The starting design is a 63-residue helical minibinder set against an SRPBCC family protein from Actinomycetes, whose sequence here may be a single domain. All structures and binding changes described come from computational modelling, not measurement.

Target sequence: MAVAYASAVIGAEPDEVWELARDFGGLPGWHPAIATSEIEGGGAPSVGAVRRLTTPDGGVIRERLVALDDAQRSYTYDIIESPFAVRSYRATIHLLPITATGGTFAEWYAHFDADAADEPDLRRNFERGVFATGLAALGTRLAG

Starting binder: MDIKDMTPEELEEDNKRLLLEIAKDWLKEDGIDISNMSDDDIYQLIMAYYFGGGEAKKKILKQ

The predicted pose of the binder on its target:
Amino acid sequence: MAVAYASAVIGAEPDEVWELARDFGGLPGWHPAIATSEIEGGGAPSVGAVRRLTTPDGGVIRERLVALDDAQRSYTYDIIESPFAVRSYRATIHLLPITATGGTFAEWYAHFDADAADEPDLRRNFERGVFATGLAALGTRLAG
Amino acid sequence: MDIKDMTPEELEEDNKRLLLEIAKDWLKEDGIDISNMSDDDIYQLIMAYYFGGGEAKKKILKQ
Repeated sequence: MAVAYASAVIGAEPDEVWELARDFGGLPGWHPAIATSEIEGGGAPSVGAVRRLTTPDGGVIRERLVALDDAQRSYTYDIIESPFAVRSYRATIHLLPITATGGTFAEWYAHFDADAADEPDLRRNFERGVFATGLAALGTRLAG
Repeated sequence: MDIKDMTPEELEEDNKRLLLEIAKDWLKEDGIDISNMSDDDIYQLIMAYYFGGGEAKKKILKQ
């Protein structure tokens, strides 16, 4: 079981960041590597919902919402289907207040199972491509 | 412009711009020289290097 982790400081209040981040079906609105997102079956995203994501190069990623906690400002999801060479993947986005500034400490991480030979490339993909890029973009979108 | 006011085409363009803005620094930090590349070529490299598998990375870096 391998781990991928990234974090960032976002210059916006935690509830403002969470309002954007918590929208499970809205990832393309802030993550620049995601072209489209649809909640399968339609309707409001609740625990058990699956988002079907596409990337600009035509890749498909399907992910299931496992947990959403508005009080802690976190959500957790699994990969059901993806082009990544993982046997399992569970990730969490979690926001913490920085009380000294009024800003937000955001972290995004995953535990994943894959062949050892694939772990370095997968960690780079998740940490840099998905997590670090997404958190930087989230901060940029909220800075206005 | 707020993202809510963008057409799908405008959002796609702005996301490409944002991805380039953020991920060019990752490429430089990872020791990849992009100084002679067009933005379109850099975008394709970003997608292969950070979102593709190891084989895509090898193909790009062999050049």

On the binder's first helix, Leu18, Leu19 and Ile22 cover a patch formed by target Pro32, Thr133, Ala136, Ala137 and Thr140. Charged contacts flank this patch: binder Asp14 pairs with target Arg141, and binder Glu29 and Asp30 with target Arg128. From the second helix, Tyr43 and Met47 meet target Pro56, Tyr49 and Tyr50 lie against target Arg124, and Phe51 rests on target Ala33 and Gly129. This design is the initial reference, and each candidate is built on and compared with the reference of the moment.

The first candidate, A23T, leaves predicted affinity essentially unchanged. Ala23, on the first helix, has no stable contact with the target. Threonine just reaches target Thr133, while neighboring binder Ile22 loses its contact with that residue. The mutation is not retained.

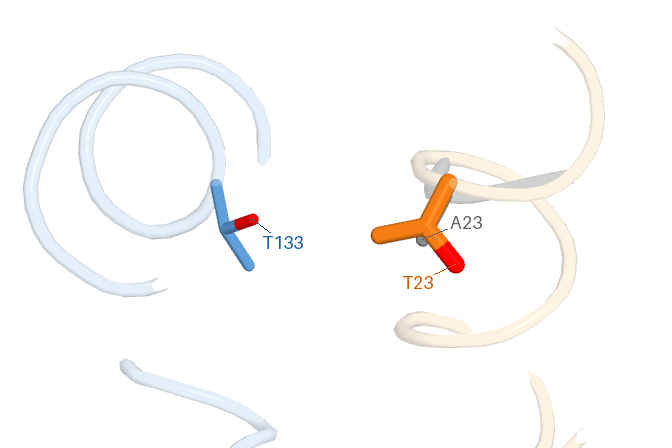
A23T beside target Thr133, with the old side chain gray, the new one orange and target residues blue, as in all close-ups. Throughout, dashed lines are the polar contacts of just the one model drawn; the text counts only contacts that most of the models share.

W26G is computed to be about neutral. Trp26 lies against target Arg128 and Ala132, whereas glycine keeps only a trace of contact with Arg128. Binder Phe51 meanwhile gains contact with target Val130. Tolerance of so large a deletion suggests that the tryptophan contributes little net benefit here. The reference is unchanged.

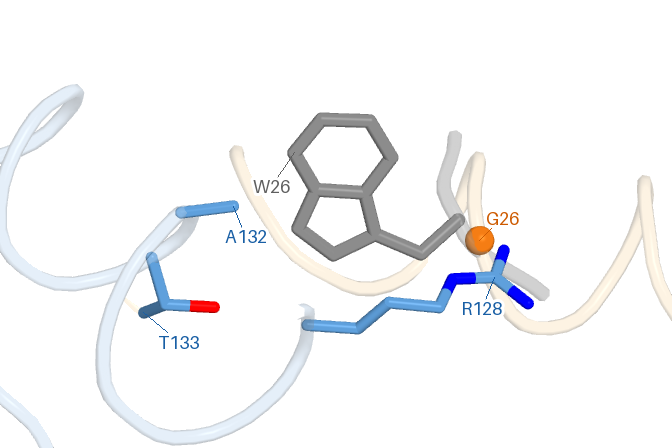
W26G with target Arg128, Ala132 and Thr133.

L18N is expected to reduce affinity. Leu18 sits among target Pro32, Ala137 and Thr140, all of which asparagine only grazes. This largely nonpolar surface probably suits a hydrocarbon side chain better than an amide, which pays to shed water without finding a hydrogen-bond partner. Leucine stays.

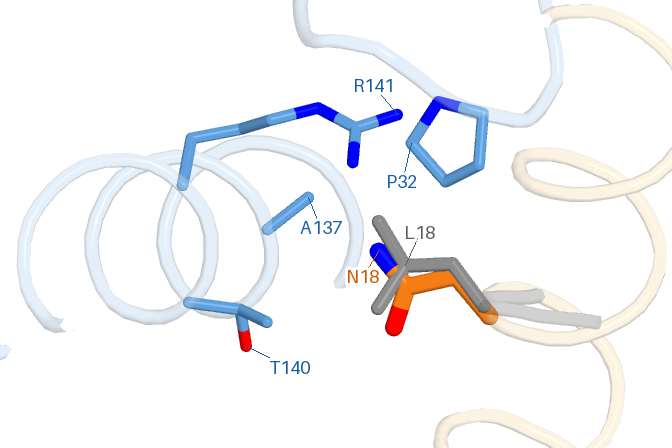
L18N with target Pro32, Ala137, Thr140 and Arg141.

With F51W, predicted affinity rises. Tryptophan keeps the phenylalanine's contacts with target Ala33 and Gly129 and extends to His31, Ile34, Thr55, Ile61, Phe84 and Val130. It also forms a hydrogen bond to the backbone of Gly129, which a phenyl ring cannot do. The larger indole appears to fill a mostly hydrophobic pocket while satisfying a polar group at its edge. Binder Met47 additionally reaches target Thr55. This candidate becomes the reference.

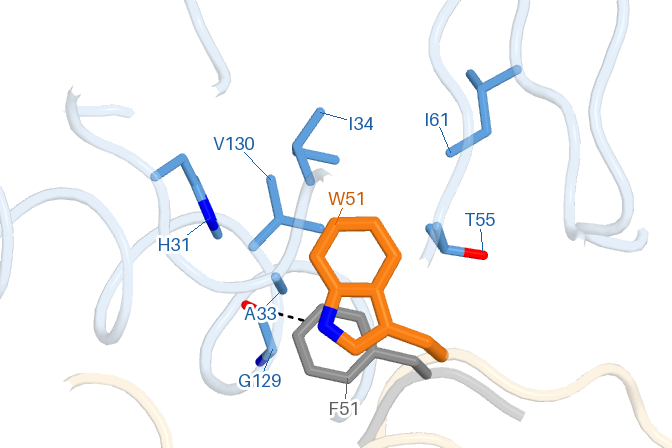
F51W among target His31, Ala33, Ile34, Thr55, Ile61, Gly129 and Val130.

D30L is computed to be strongly unfavorable. Asp30, on the first helix, forms a salt bridge with target Arg128. The leucine variant cannot be placed reliably on the target, so its contacts are unknown. Loss of the negative charge beside the arginine is a plausible cause, and aspartate is kept.

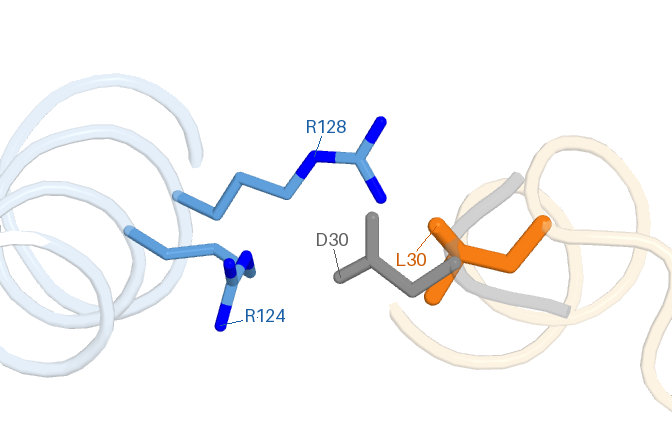
D30L near target Arg124 and Arg128.

For L19T+E29W, predicted affinity falls sharply. The shorter threonine retains little of Leu19's packing against target Pro32 and Ala33, and tryptophan replaces Glu29's salt bridge to target Arg128 with a glancing contact. The hydrogen bond from binder Asn15 to the backbone of target Pro28 also disappears, as does a backbone hydrogen bond between binder Tyr49 and target Arg124. Either mutation could be responsible, and neither is kept.

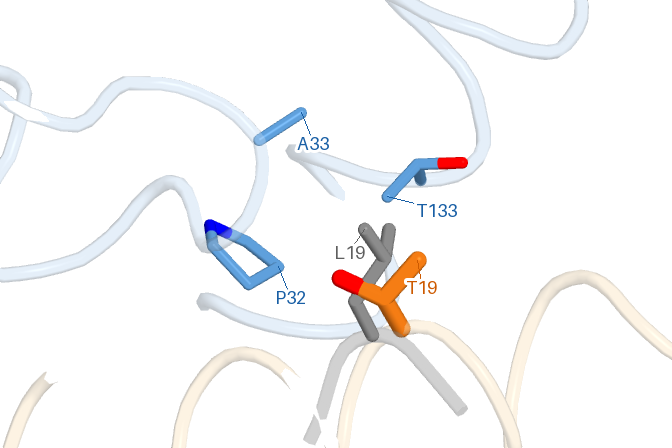
L19T with target Pro32, Ala33 and Thr133.

L11F+Y49W is expected to reduce affinity substantially. Phenylalanine meets target Gly29 and Arg141 more fully than Leu11 does. Tryptophan, however, only skims target Arg124 and Asn125, giving up Tyr49's packing and backbone hydrogen bond with Arg124. Binder Asn15 loses its bond to target Pro28, and binder Leu18 its contact with target Pro32. Extra bulk may disturb the seating of the helices, though the two mutations cannot be separated. Both are discarded.

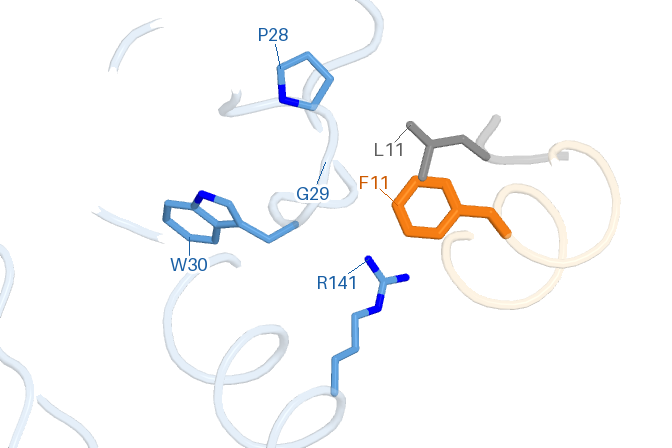
L11F with target Pro28, Gly29, Trp30 and Arg141.

Predicted affinity falls with L19F+Y49K. Phe19 preserves the contacts with target Pro32 and Ala33 and adds Thr133. Lys49 makes a backbone hydrogen bond with target Asn125 but loses the tyrosine's interactions with Arg124, and binder Tyr50 likewise shifts from Arg124 to Asn125. A positive side chain may be poorly suited to this arginine-rich region, but its effect is not isolated. The reference stands.

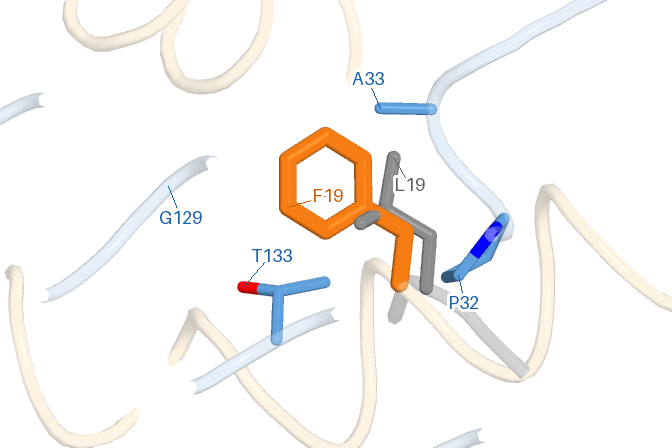
L19F with target Pro32, Ala33, Gly129 and Thr133.

W26Y is computed to be favorable. In the reference, Trp26 contacts target Arg128 and Ala132 and hydrogen-bonds to Thr133. Tyrosine lies against all three without that bond. Binder Asp30 gains packing and a salt bridge with target Arg124, and binder Met47 reaches target Asp57, while Tyr49 loses its backbone bond to Arg124 and Tyr50 its contact there. Since glycine was tolerated earlier, the benefit may come from this rearrangement more than from the ring itself. The new reference carries F51W+W26Y.

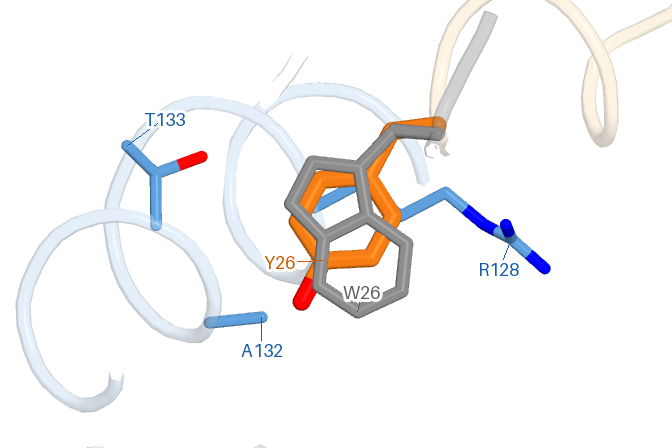
W26Y with target Arg128, Ala132 and Thr133.

E12A+A23T has no appreciable effect on predicted affinity. Binder position 12 makes no stable target contact as either residue. Thr23 now sits firmly against target Thr133, but binder Tyr49 and Tyr50 lose interactions with target Asn125, and Trp51 loses its hydrogen bond to target Gly129. The gain and losses may offset each other, and the pair is not adopted.

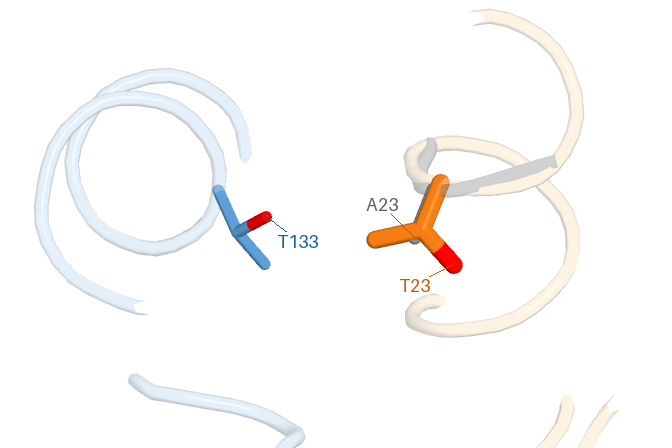
A23T next to target Thr133.

Y50L is expected to reduce affinity greatly. Tyr50, on the second helix, spans target Asn125, Arg128 and Gly129, of which leucine retains only Gly129. Other contacts go too: binder Tyr26 with target Ala132, Asp30's packing with target Arg124, and Trp51 with target His31. The broad ring seems both to cover the target helix and to support its neighbors, so tyrosine remains.

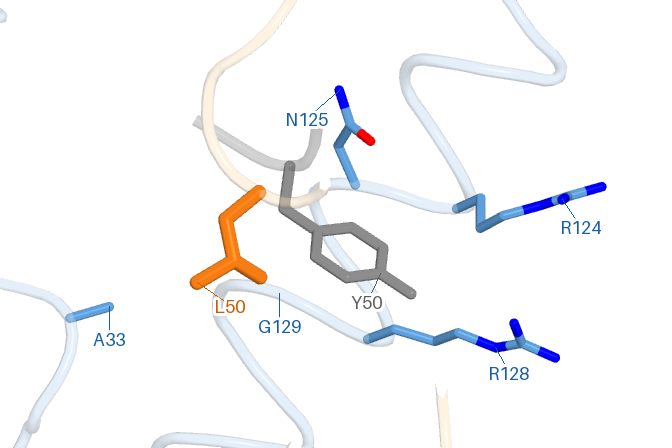
Y50L with target Ala33, Arg124, Asn125, Arg128 and Gly129.

L11A+D30E is computed to be unfavorable. Alanine gives up Leu11's light contacts with target Pro28, Gly29 and Arg141, while Glu30 preserves the salt bridges to target Arg124 and Arg128. Hydrogen bonds between binder Asn15 and target Pro28, and between binder Tyr49 and target Asn125, are lost. Keeping the charge is not sufficient in this pair, although the cost could lie at either position. Neither mutation is carried forward.

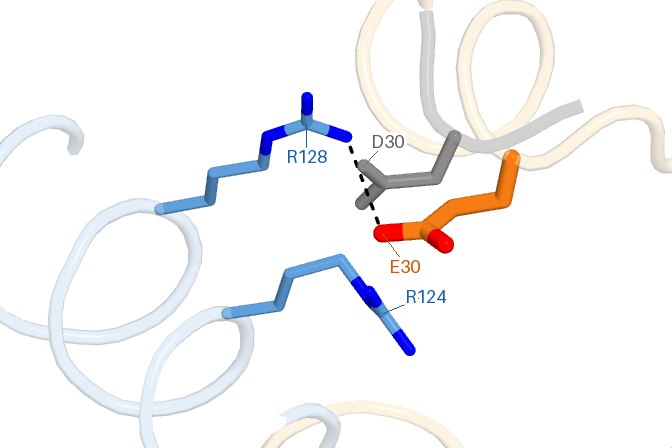
D30E with target Arg124 and Arg128.

L11P+D30Q produces a steep fall in predicted affinity. The binder's placement is too uncertain to assign new contacts. Glutamine removes the charge that pairs with target Arg124 and Arg128, and proline may distort the first helix. The result is consistent with D30L but does not separate these explanations. The pair is set aside.

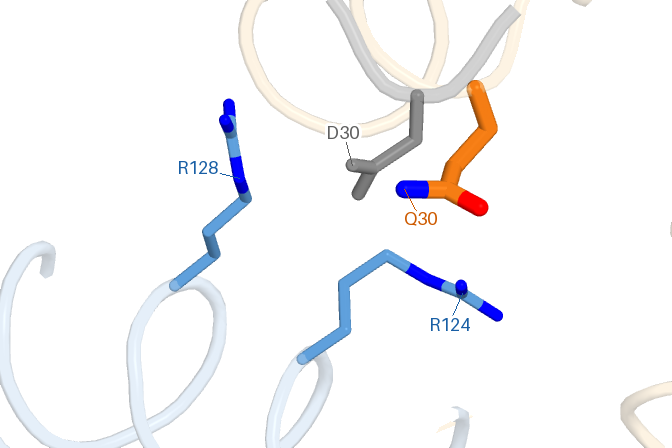
D30Q near target Arg124 and Arg128, with the variant laid onto the earlier design's pose.

With K57V, predicted affinity falls markedly. Lys57, on the third helix, forms a salt bridge with target Asp121 despite lying near the like-charged Arg124. Valine has no stable target contact. The interface also shifts: binder Ile22 and Tyr26 lose target Ala136 and Ala132, respectively, while new contacts include Ile3 with target Leu20 and a hydrogen bond from Trp51 to target Asp57. The salt bridge may help hold the binder in position, and lysine is retained.

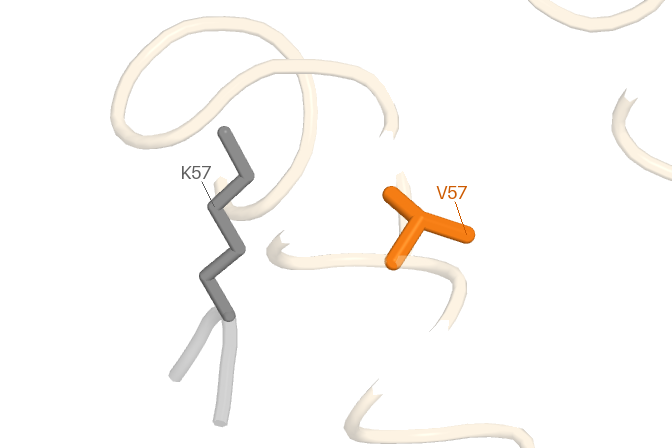
K57V with the old binder laid onto the new pose and no target residue close enough to draw.

L20I is computed to make little difference. Neither leucine nor isoleucine at this first-helix position engages the target steadily, as fits a conservative exchange outside the interface. The reference stays as it is.

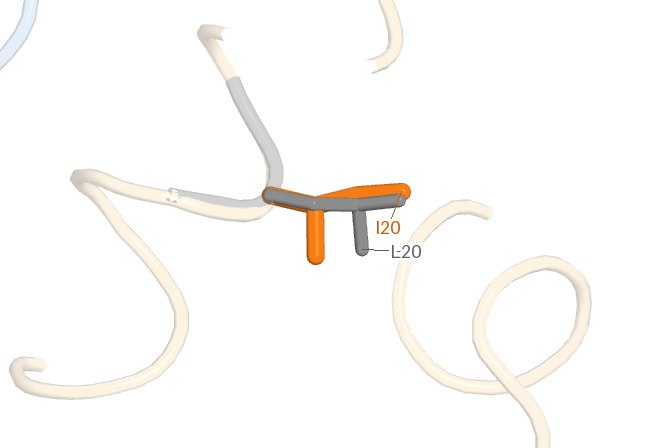
L20I, with no target residue close enough to draw.

Y26V+A48H is computed to be highly unfavorable. Valine keeps contact with target Arg128 but loses Ala132 and Thr133, while His48, like the alanine it replaces, only brushes target Asp57. Binder Asp30 loses its salt bridge to target Arg124, and Tyr49 its backbone bond to target Asn125. Given the earlier tolerance of glycine, reduced size at position 26 is an incomplete explanation. Valine's low helix propensity or the added histidine may contribute. Both mutations are dropped.

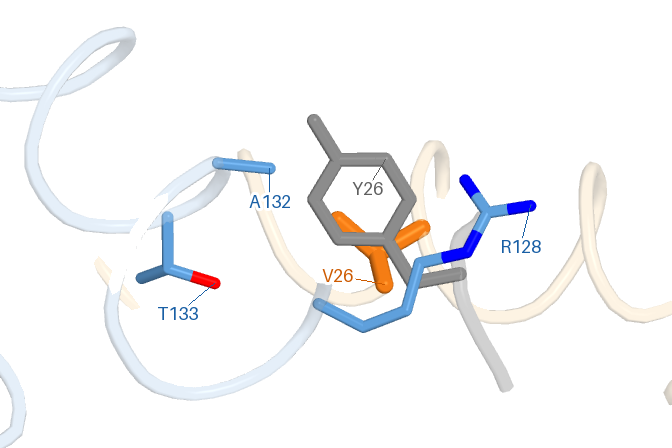
Y26V with target Arg128, Ala132 and Thr133.

Y43Q+M47I is expected to enhance affinity. On the second helix, glutamine relinquishes most of Tyr43's contact with target Pro56. Isoleucine keeps Met47's contacts with target Thr55, Pro56 and Asp57 and adds Ala33. A branched, less flexible side chain may fit these loops and the adjoining strand more closely, but neither mutation is assessed alone. This candidate becomes the reference.

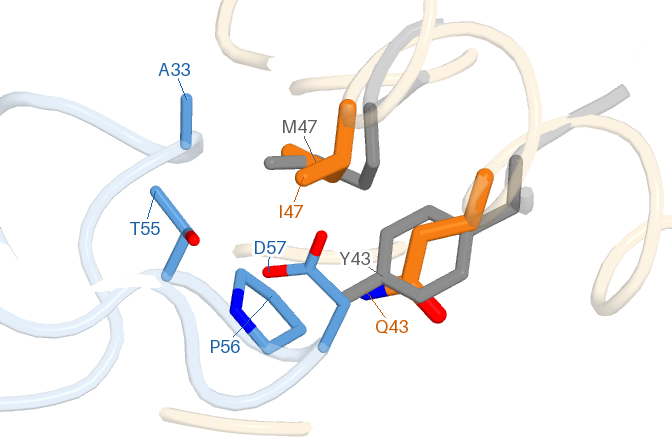
M47I and Y43Q with target Ala33, Thr55, Pro56 and Asp57.

The best design overall carries W26Y+Y43Q+M47I+F51W. Its predicted affinity is much higher than that of the starting design, and its interface is modelled with confidence.

Final binder: MDIKDMTPEELEEDNKRLLLEIAKDYLKEDGIDISNMSDDDIQQLIIAYYWGGGEAKKKILKQ

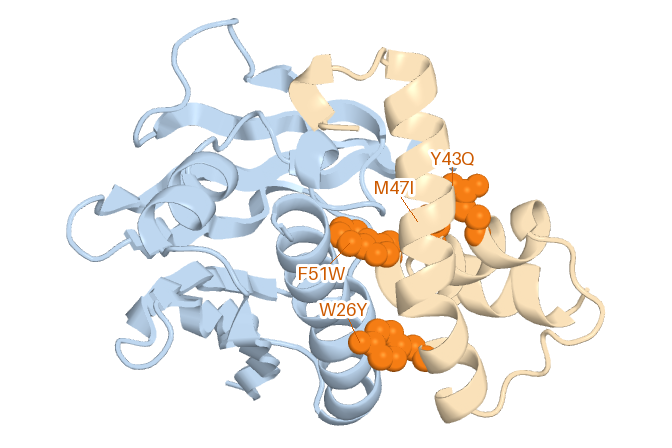
The final complex, with the target pale blue, the binder pale orange and side chains that differ from the start as orange spheres.

For this target, the predictions favor a hydrophobic center flanked by complementary charges. Binder position 51 prefers tryptophan, which fills the pocket lined by target His31, Ile34, Ile61 and Val130 and hydrogen-bonds to Gly129. Beside it, Tyr50 covers target Asn125 and Gly129 in a way that leucine does not. Leu18, accompanied by Leu19 and Ile22, supplies nonpolar contact from target Pro32 to Ala137. Tyrosine is preferred to tryptophan at position 26, and Ile47 is favored in combination with Gln43.

Around this center, the predictions favor Asp30 facing target Arg124 and Arg128, and Lys57 facing target Asp121. The salt bridges from Asp14 to target Arg141 and from Glu29 to target Arg128 persist in the final model, though their individual value is not established. Leu11, Leu19, Glu29 and Tyr49 are sensibly left alone, with the caveat that they change only in unfavorable pairs. The mutations tried at positions 12, 20 and 23 offer no predicted gain. The changes to avoid are removing the charge at 30 or 57, placing a polar amide at 18, and exchanging the ring at 50 for a smaller aliphatic side chain.